A tyrosine in a loop near the end of the target chain stands out at this site, with several side chains of the starting antibody gathered around it. The target is a cupin domain-containing protein from Actinomycetes, and the binder is an antibody Fv.

Target sequence: MHIVEDSDTFTADSLADYRERLRTPGLSLGTYSIPAGAVDPQQPHTEDEVYICLRGRATLRGADADLPILPGTVAFVAAGEEHRFVDVEEDLVVVVAFGPAEYTNAGLAEGARS

Starting design: VH: QVQLVQSGAEVKKPGSSVKVSCKASGGTFSKYAISWVRQAPGQGLEWMGWIIPIYDIANYAQKFQGRVIITADESSNTAYMELNSLKSEDTAVYYCAKRRIPPFGAPDDDPYYALSIWGQGTMVTVSS VL: DIVLTQTPLSLPVSLGDQASISCRSSQSLTLSSGNTYLHWYLQKPGQSPKLLIYKGSNRASGVPDRFSGSGSGTDFTLKISRVEAEDLGVYFCSQDNWFLPITFGAGTKLELK

Folding the sequences together gives this model.
Amino acid sequence: MHIVEDSDTFTADSLADYRERLRTPGLSLGTYSIPAGAVDPQQPHTEDEVYICLRGRATLRGADADLPILPGTVAFVAAGEEHRFVDVEEDLVVVVAFGPAEYTNAGLAEGARS
Amino acid sequence: QVQLVQSGAEVKKPGSSVKVSCKASGGTFSKYAISWVRQAPGQGLEWMGWIIPIYDIANYAQKFQGRVIITADESSNTAYMELNSLKSEDTAVYYCAKRRIPPFGAPDDDPYYALSIWGQGTMVTVSS
Amino acid sequence: DIVLTQTPLSLPVSLGDQASISCRSSQSLTLSSGNTYLHWYLQKPGQSPKLLIYKGSNRASGVPDRFSGSGSGTDFTLKISRVEAEDLGVYFCSQDNWFLPITFGAGTKLELK
Repeated sequence: MHIVEDSDTFTADSLADYRERLRTPGLSLGTYSIPAGAVDPQQPHTEDEVYICLRGRATLRGADADLPILPGTVAFVAAGEEHRFVDVEEDLVVVVAFGPAEYTNAGLAEGARS
Repeated sequence: QVQLVQSGAEVKKPGSSVKVSCKASGGTFSKYAISWVRQAPGQGLEWMGWIIPIYDIANYAQKFQGRVIITADESSNTAYMELNSLKSEDTAVYYCAKRRIPPFGAPDDDPYYALSIWGQGTMVTVSS
Repeated sequence: DIVLTQTPLSLPVSLGDQASISCRSSQSLTLSSGNTYLHWYLQKPGQSPKLLIYKGSNRASGVPDRFSGSGSGTDFTLKISRVEAEDLGVYFCSQDNWFLPITFGAGTKLELK
């Protein structure tokens, strides 16, 4: 076991920035930083994901719902589900965990996914 | 700019295997997935699968699952496609092509999701 | 797999003509964000395919402005405002959304009358 270092660090300059911090076959984890007022250009991911907000204030917008994001919020997003952070009022730092590791299911037909 | 240079043409017998190489020059694979796409004579394009070299993740189109193996060697910037149990209908030009791994938070000003650079193609002929 | 249907399959032209090629997808390629995962390639005789248009309407580097892509959802169009000799060849639409296997249309051959 070990500590995943720098998982709470704000790394963005003027644009949203993602830094992968941990990768195993079963999961991957990184830190996503979004400056206040910046656009989140992310696209749906091929794996299920959990966001853990460490700092900031924003809204996580899906196709049918908006979720408030504050420090301590944990949000689940299913694989393929459209989502993006909007209304980033304060510099946002979120931990993102994927299960399995990000890209494991990329380009696979639906029946072949794990 | 980055170029993809493929190995030369091959003539194979049914039941054998072929391994085609694809070397990046003028750049690296570090931000890319490498796809393999084939084109039978006079036909369209058919995606076979890809590899994401930095994560060693290879995923295949269902039609080729069990017959194709895609690998990469990051130290030599070379990807490989091996197709086993060859049949006459596998006669085709085989292309490697690269596309950007989607950046989680980067701006959308790169040709993401598109096969932006293609190799010159490798003709594989399977004849009895 | 996502099926792409191109029309026409053959498009005879004279140099200087406007050309229009259609691609229809079996399912939407446009996210609620507006991002579109439809791309266009040109394969000239004896050459590998070359990227022309990515994400519906963005010209790749070095592609002349006489090429334009448009459309959303399931219906997409590639237009050439004035066909030149170097534009002859086969045009393919393709989808690549990272999730599903990449697929291509059957191609449209742009050729002289």

Every structure and outcome here comes from computational prediction, with no experiment to confirm it. Numbering runs sequentially along each chain, without an antibody scheme, and binder residues are marked heavy or light.

That tyrosine is target Tyr103, met by heavy Ile52, Tyr55, Ile57 and Ile101. Heavy Phe104, in CDR-H3, reaches into a largely aromatic pocket formed by target Tyr18, Tyr32, Gln42, His45, Tyr51, Val96 and Phe98. CDR-L3 lies against the target loops around Thr46 and Gly107. Each design is made from, and compared with, the best so far, called the incumbent.

Would heavy Phe104→Met with light Phe99→Leu hurt the binder's grip on the target?

Result: No, it is predicted to improve it, and this design becomes the incumbent. Methionine keeps the pocket contacts except target Phe98, and its backbone gains a hydrogen bond to target Tyr32. In CDR-L3, leucine still covers target Pro44, His45, Thr46 and Gly80, though a backbone bond to target Leu108 goes. Flexible methionine may settle into the pocket more easily, but either substitution could account for the gain.

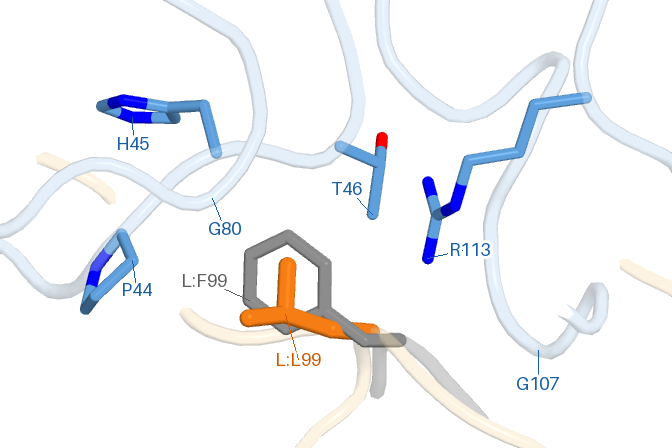
Light Phe99→Leu is shown with the old side chain gray, the new one orange, and target residues including Pro44, His45 and Thr46 blue. In every panel, a dashed line is a polar contact in that particular model; only those that persist from model to model count as bonds in the text.

Suppose the budget covers only designs that improve binding. Does heavy Tyr55→Arg with heavy Asn59→Phe qualify?

Result: It doesn't; predicted binding falls sharply. In the incumbent's CDR-H2, heavy Tyr55 rests against target Arg23 and Tyr103, while heavy Asn59 hydrogen-bonds to the backbone of target Thr104 and Ala106. The new complex cannot be modelled reliably, so explanations are tentative: arginine may repel target Arg23, and phenylalanine cannot supply asparagine's hydrogen bonds.

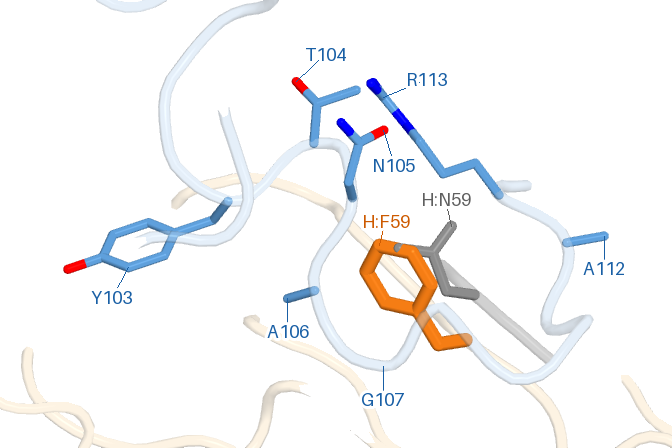
Heavy Asn59→Phe is shown beside target Thr104, Asn105 and Ala106.

What consequence do heavy Tyr55→Glu, heavy Tyr113→Phe and light Leu99→Ile have for binding?

Result: Predicted binding becomes much weaker. No trustworthy arrangement emerges to show why. Glutamate might complement target Arg23, but it gives up the ring that lies against target Tyr103. Heavy Tyr113, which touches target Gln43, loses its hydroxyl, and isoleucine's branch near the backbone may fit poorly beside target Thr46.

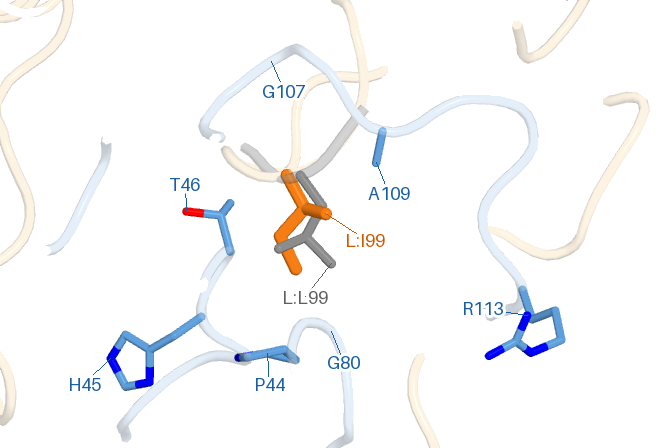
Light Leu99→Ile is shown with target Pro44, His45, Thr46 and Gly80.

Would heavy Gly105→Ser, light Trp98→Pro and light Leu99→Phe leave the antibody binding any differently from the incumbent?

Result: Yes, far more weakly in the prediction, which finds no dependable placement. In the incumbent, light Trp98 spans target Thr46, Tyr103 and Ala106, a surface proline is probably too small to cover. Serine adds bulk where heavy Gly105 skims the pocket rim, and light position 99 regains its starting residue; their effects cannot be separated.

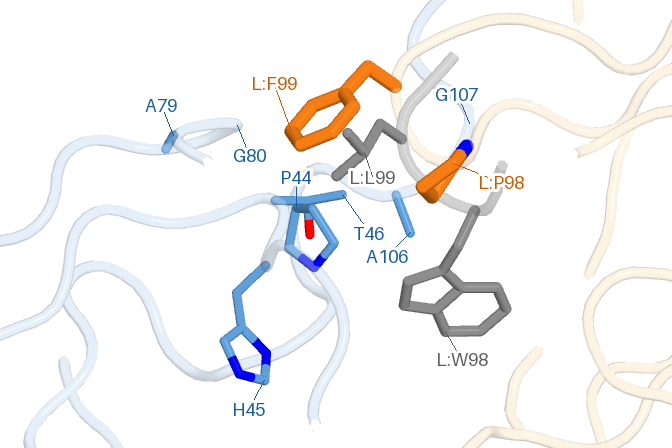
Light Leu99→Phe and Trp98→Pro appear with target Thr46, Ala106 and Gly107.

Would heavy Met104→Val, heavy Ala106→Ile and light Leu31→Phe loosen the binder's hold?

Result: Yes, they are expected to weaken it greatly. Valine reaches only target Tyr18 and Tyr32, suggesting that it is too short to fill the pocket. Heavy position 106 also loses its backbone hydrogen bond to target Ala16. In CDR-L1, phenylalanine meets target Pro44 and Glu82 just as leucine does.

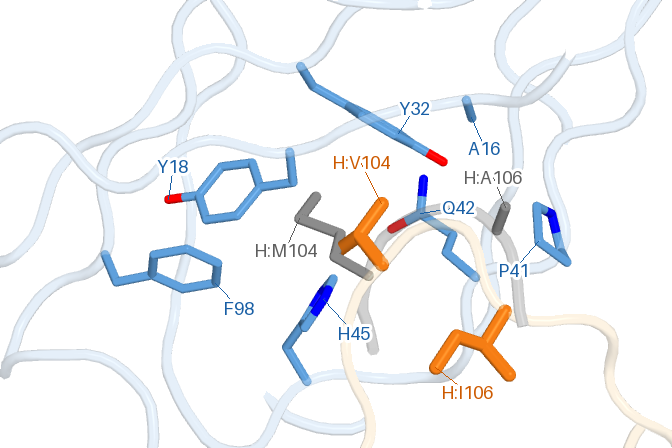
Heavy Met104→Val and Ala106→Ile appear with target Ala16, Tyr18 and Tyr32.

If only improvements are worth paying for, does light Tyr37→Lys with light Pro101→Ser qualify?

Result: It doesn't; computed binding drops steeply, and the binder's position becomes uncertain. In the incumbent, light Tyr37 in CDR-L1 hydrogen-bonds to target Gln43, and light Pro101 lies against target Gly107, Leu108 and Ala109. Lysine may miss the geometry of that bond, while serine offers less nonpolar surface and may slacken CDR-L3.

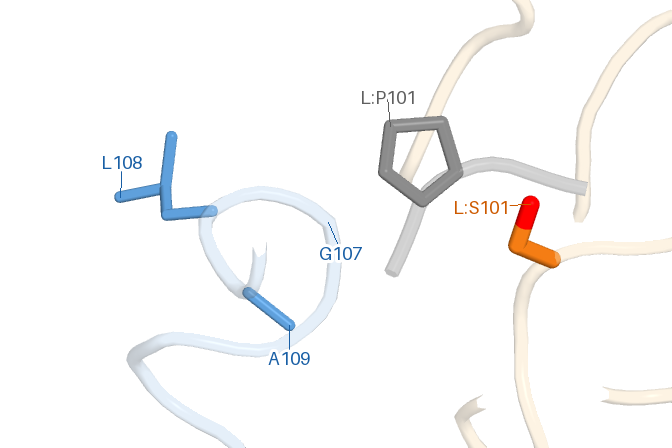
Light Pro101→Ser is shown beside target Gly107, Leu108 and Ala109.

What do heavy Tyr55→Phe, Asn59→His and Ile101→Phe do to binding?

Result: Modelled binding becomes much weaker. Yet both phenylalanines still meet target Tyr103, and histidine preserves the hydrogen bonds to the backbone of target Thr104 and Ala106. Heavy Trp47, in the framework, loses touch with target Gly107, while heavy Met104 gains target Phe98. These contacts do not explain so large a decline.

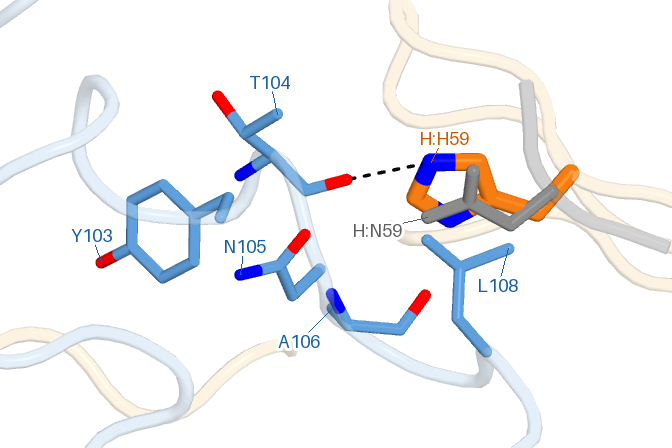
Heavy Asn59→His is shown with target Thr104, Asn105, Ala106 and Leu108.

Would a design with heavy Asn59→Ser and Gly105→Tyr bind any differently from the incumbent?

Result: Yes, it is predicted to bind far more weakly. Serine keeps the bond to target Ala106 but loses that to target Thr104, plausibly for lack of reach. Tyrosine finds target Leu15, Ala16 and Pro41, while light Trp98 parts from target Thr46. Added contact at the rim may come at the expense of fit elsewhere.

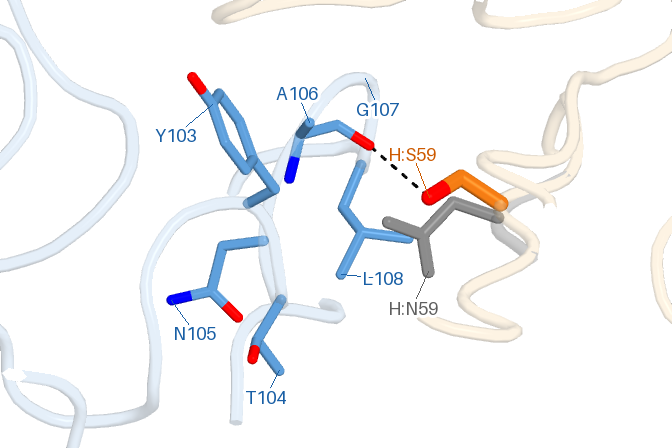
Heavy Asn59→Ser is shown beside target Thr104, Ala106 and Leu108.

Would heavy Ala106→Lys, heavy Tyr112→Asp and light Leu100→Asn hurt the binder's grip?

Result: No, the predicted grip improves, and all three pass into the new incumbent. Heavy position 106 gives up its backbone bond to target Ala16 and only grazes target Pro41. Heavy position 112 makes no lasting contact before or after, and light position 100 stays at the fringe. Heavy Asp108 newly meets target Gln43, so CDR-H3 may be shifting, but the contacts leave the gain largely unexplained.

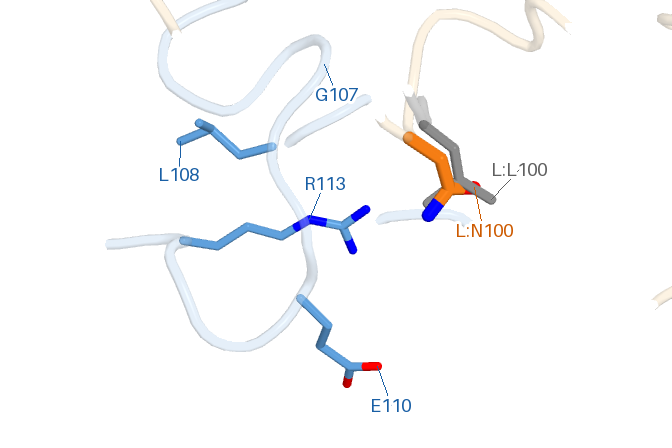
Light Leu100→Asn is shown with target Gly107, Leu108, Glu110 and Arg113.

On a budget reserved for stronger binders, does a design with heavy Met104→Pro, heavy Lys106→Gly and light Leu99→Phe qualify?

Result: It doesn't; expected binding goes far down. Proline retains only target Tyr18 in the pocket, and heavy Asp108 and light Asn35 both let go of target Gln43. Glycine brushes target Pro41 as lysine does, and phenylalanine covers much the same patch as leucine. The vacated pocket is a likely cause, though it is not tested alone.

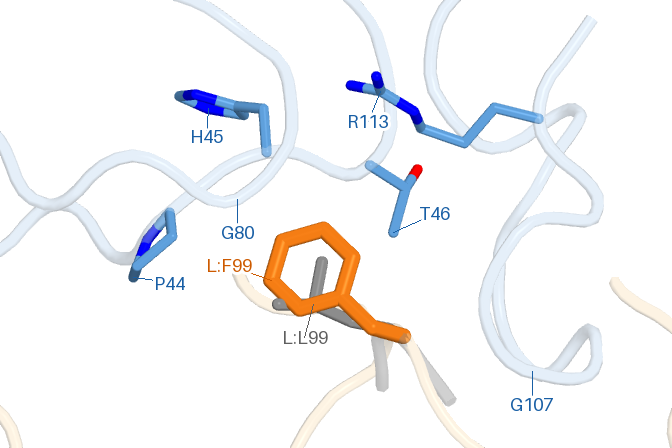
Light Leu99→Phe is shown beside target Pro44, His45, Thr46 and Gly80.

What consequence do heavy Tyr32→Ser, Pro103→Ile and Gly105→Asn have for binding?

Result: Predicted binding becomes stronger, making this design the incumbent. Where glycine merely skims the rim, asparagine hydrogen-bonds to the backbone of target Ala16 and Tyr18 and also lies against target Asp17 and Tyr32. Heavy Met104 trades target Tyr51 for Phe98 and regains its backbone bond to target Tyr32. A small amide suits exposed backbone, but credit remains uncertain, even though heavy position 32, in CDR-H1, still has no steady contact and heavy position 103 still only grazes target Tyr103.

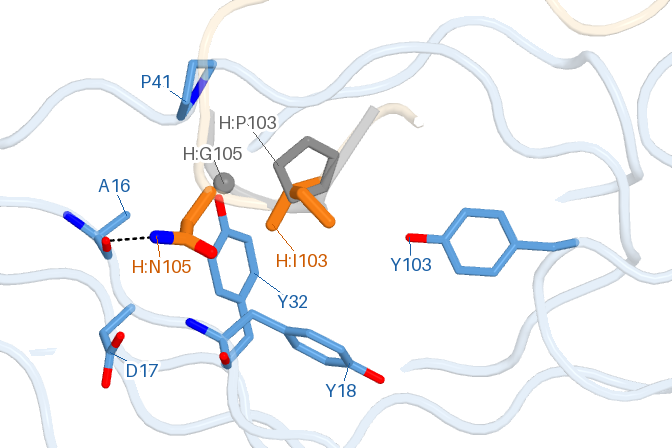
Heavy Gly105→Asn and Pro103→Ile appear with target Ala16, Asp17, Tyr18 and Tyr103.

Would heavy Met104→Pro with light Trp98→Pro leave the antibody binding any differently?

Result: Yes, much more weakly, as modelled. Heavy position 104 no longer holds any stable contact, and neighbouring heavy Asn105 loses its bond to target Tyr18. Light Pro98 keeps the backbone bond to target Gly107 but no longer reaches target Tyr103 or Ala106. Both sites seem to need more side chain than proline provides.

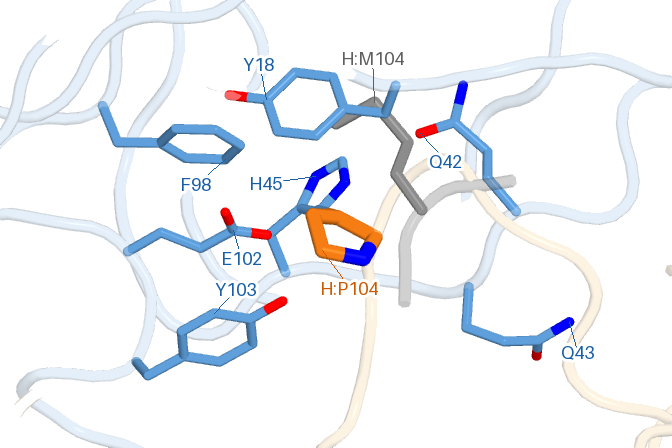
Heavy Met104→Pro is shown with target Tyr18, Gln42, His45 and Phe98.

Would heavy Asn105→Gly, heavy Asp108→Tyr and light Ser32→Lys weaken the binder's hold?

Result: No, predicted binding holds about steady, and the incumbent stays. The asparagine's hydrogen bonds disappear, while tyrosine takes over the contact with target Gln43. In CDR-L1, lysine reaches the backbone of target Ala63, and light Ser33 picks up hydrogen bonding to target Glu82. Gains on the light chain may offset losses at the pocket rim.

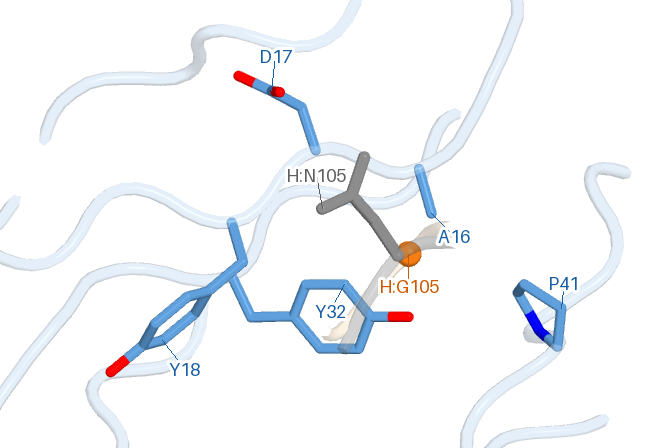
Heavy Asn105→Gly is shown beside target Ala16, Asp17, Tyr18 and Tyr32.

With funds only for improved binding, does heavy Ile57→Ala with light Asn100→Leu qualify?

Result: It doesn't; computed binding goes down. Isoleucine in CDR-H2 presses against target Tyr103 and Thr104, whereas alanine scarcely reaches that tyrosine. The restored leucine touches target Glu110, a charged partner for a nonpolar side chain. The cost could come from lost packing, from undoing the earlier light-chain substitution, or from both.

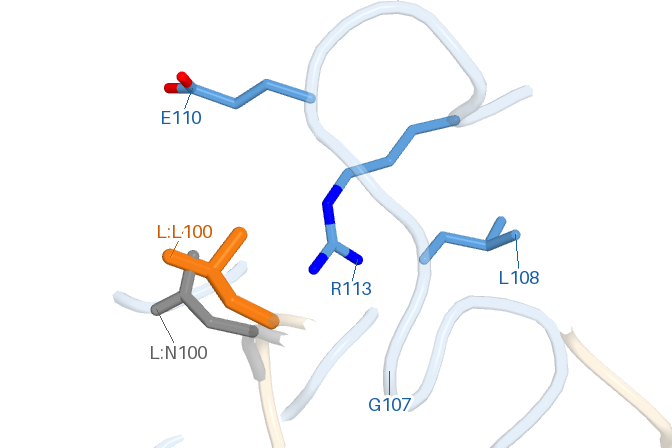
Light Asn100→Leu is shown with target Gly107, Leu108 and Glu110.

What effect do light Trp98→Phe and Leu99→Thr have on binding?

Result: Essentially none is predicted, so the incumbent remains. Phenylalanine covers target Thr46, Tyr103 and Ala106 as tryptophan does. Threonine keeps target Thr46, loses target Gly80, and exchanges a backbone bond to target Leu108 for one to target Arg113. Both positions still bond to the backbone of target Gly107, suggesting that smaller residues can serve here while an aromatic ring remains at light position 98.

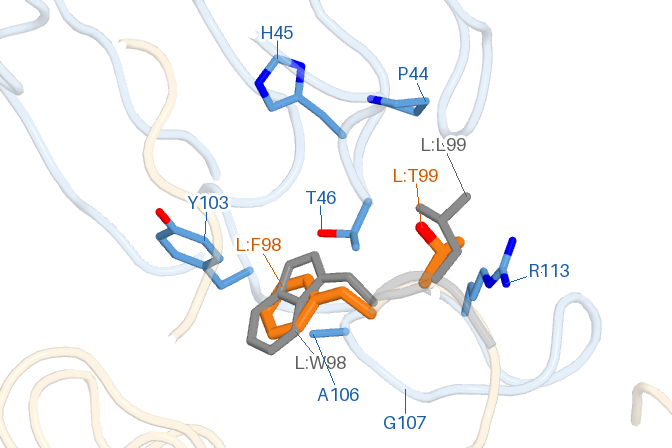
Light Leu99→Thr and Trp98→Phe appear with target Thr46, Tyr103, Ala106 and Gly107.

The best design overall carries heavy Tyr32→Ser, Pro103→Ile, Phe104→Met, Gly105→Asn, Ala106→Lys and Tyr112→Asp, with light Phe99→Leu and Leu100→Asn. It is predicted to bind far better than the starting design, and its interface is modelled with confidence.

Final design: VH: QVQLVQSGAEVKKPGSSVKVSCKASGGTFSKSAISWVRQAPGQGLEWMGWIIPIYDIANYAQKFQGRVIITADESSNTAYMELNSLKSEDTAVYYCAKRRIPIMNKPDDDPDYALSIWGQGTMVTVSS VL: DIVLTQTPLSLPVSLGDQASISCRSSQSLTLSSGNTYLHWYLQKPGQSPKLLIYKGSNRASGVPDRFSGSGSGTDFTLKISRVEAEDLGVYFCSQDNWLNPITFGAGTKLELK

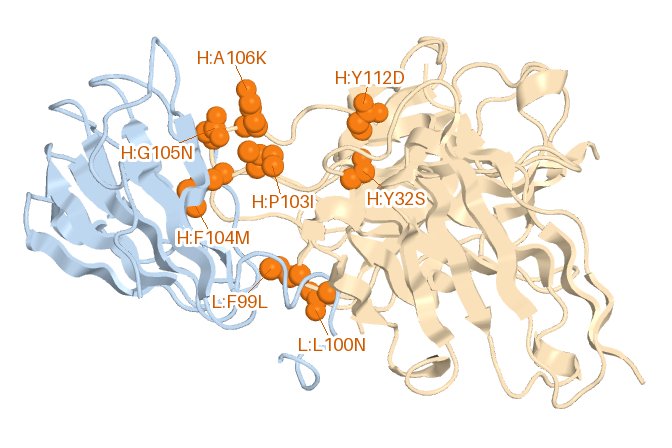
The whole final complex is shown with the target pale blue, the binder pale orange, and side chains that differ from the start as orange spheres.

Because every design combines substitutions, the lessons for single positions are inferences. The predictions favor a long, flexible, nonpolar side chain such as methionine at heavy 104, filling the pocket by target Tyr18 and Tyr32. Beside it, asparagine at heavy 105 suits the exposed target backbone, although glycine serves when accompanied by other changes. Around target Tyr103 they favor keeping heavy Tyr55, Ile57 and Ile101, with the amide of heavy Asn59 bonding to the adjoining loop.

On the light chain, the predictions favor an aromatic ring at 98, leucine or threonine at 99, proline at 101, and CDR-L1 hydrogen-bond partners for target Gln43 and Glu82. They disfavor designs with valine or proline at heavy 104, proline at light 98, or replacements at heavy 55 and 59, even ones that appear to preserve the contacts.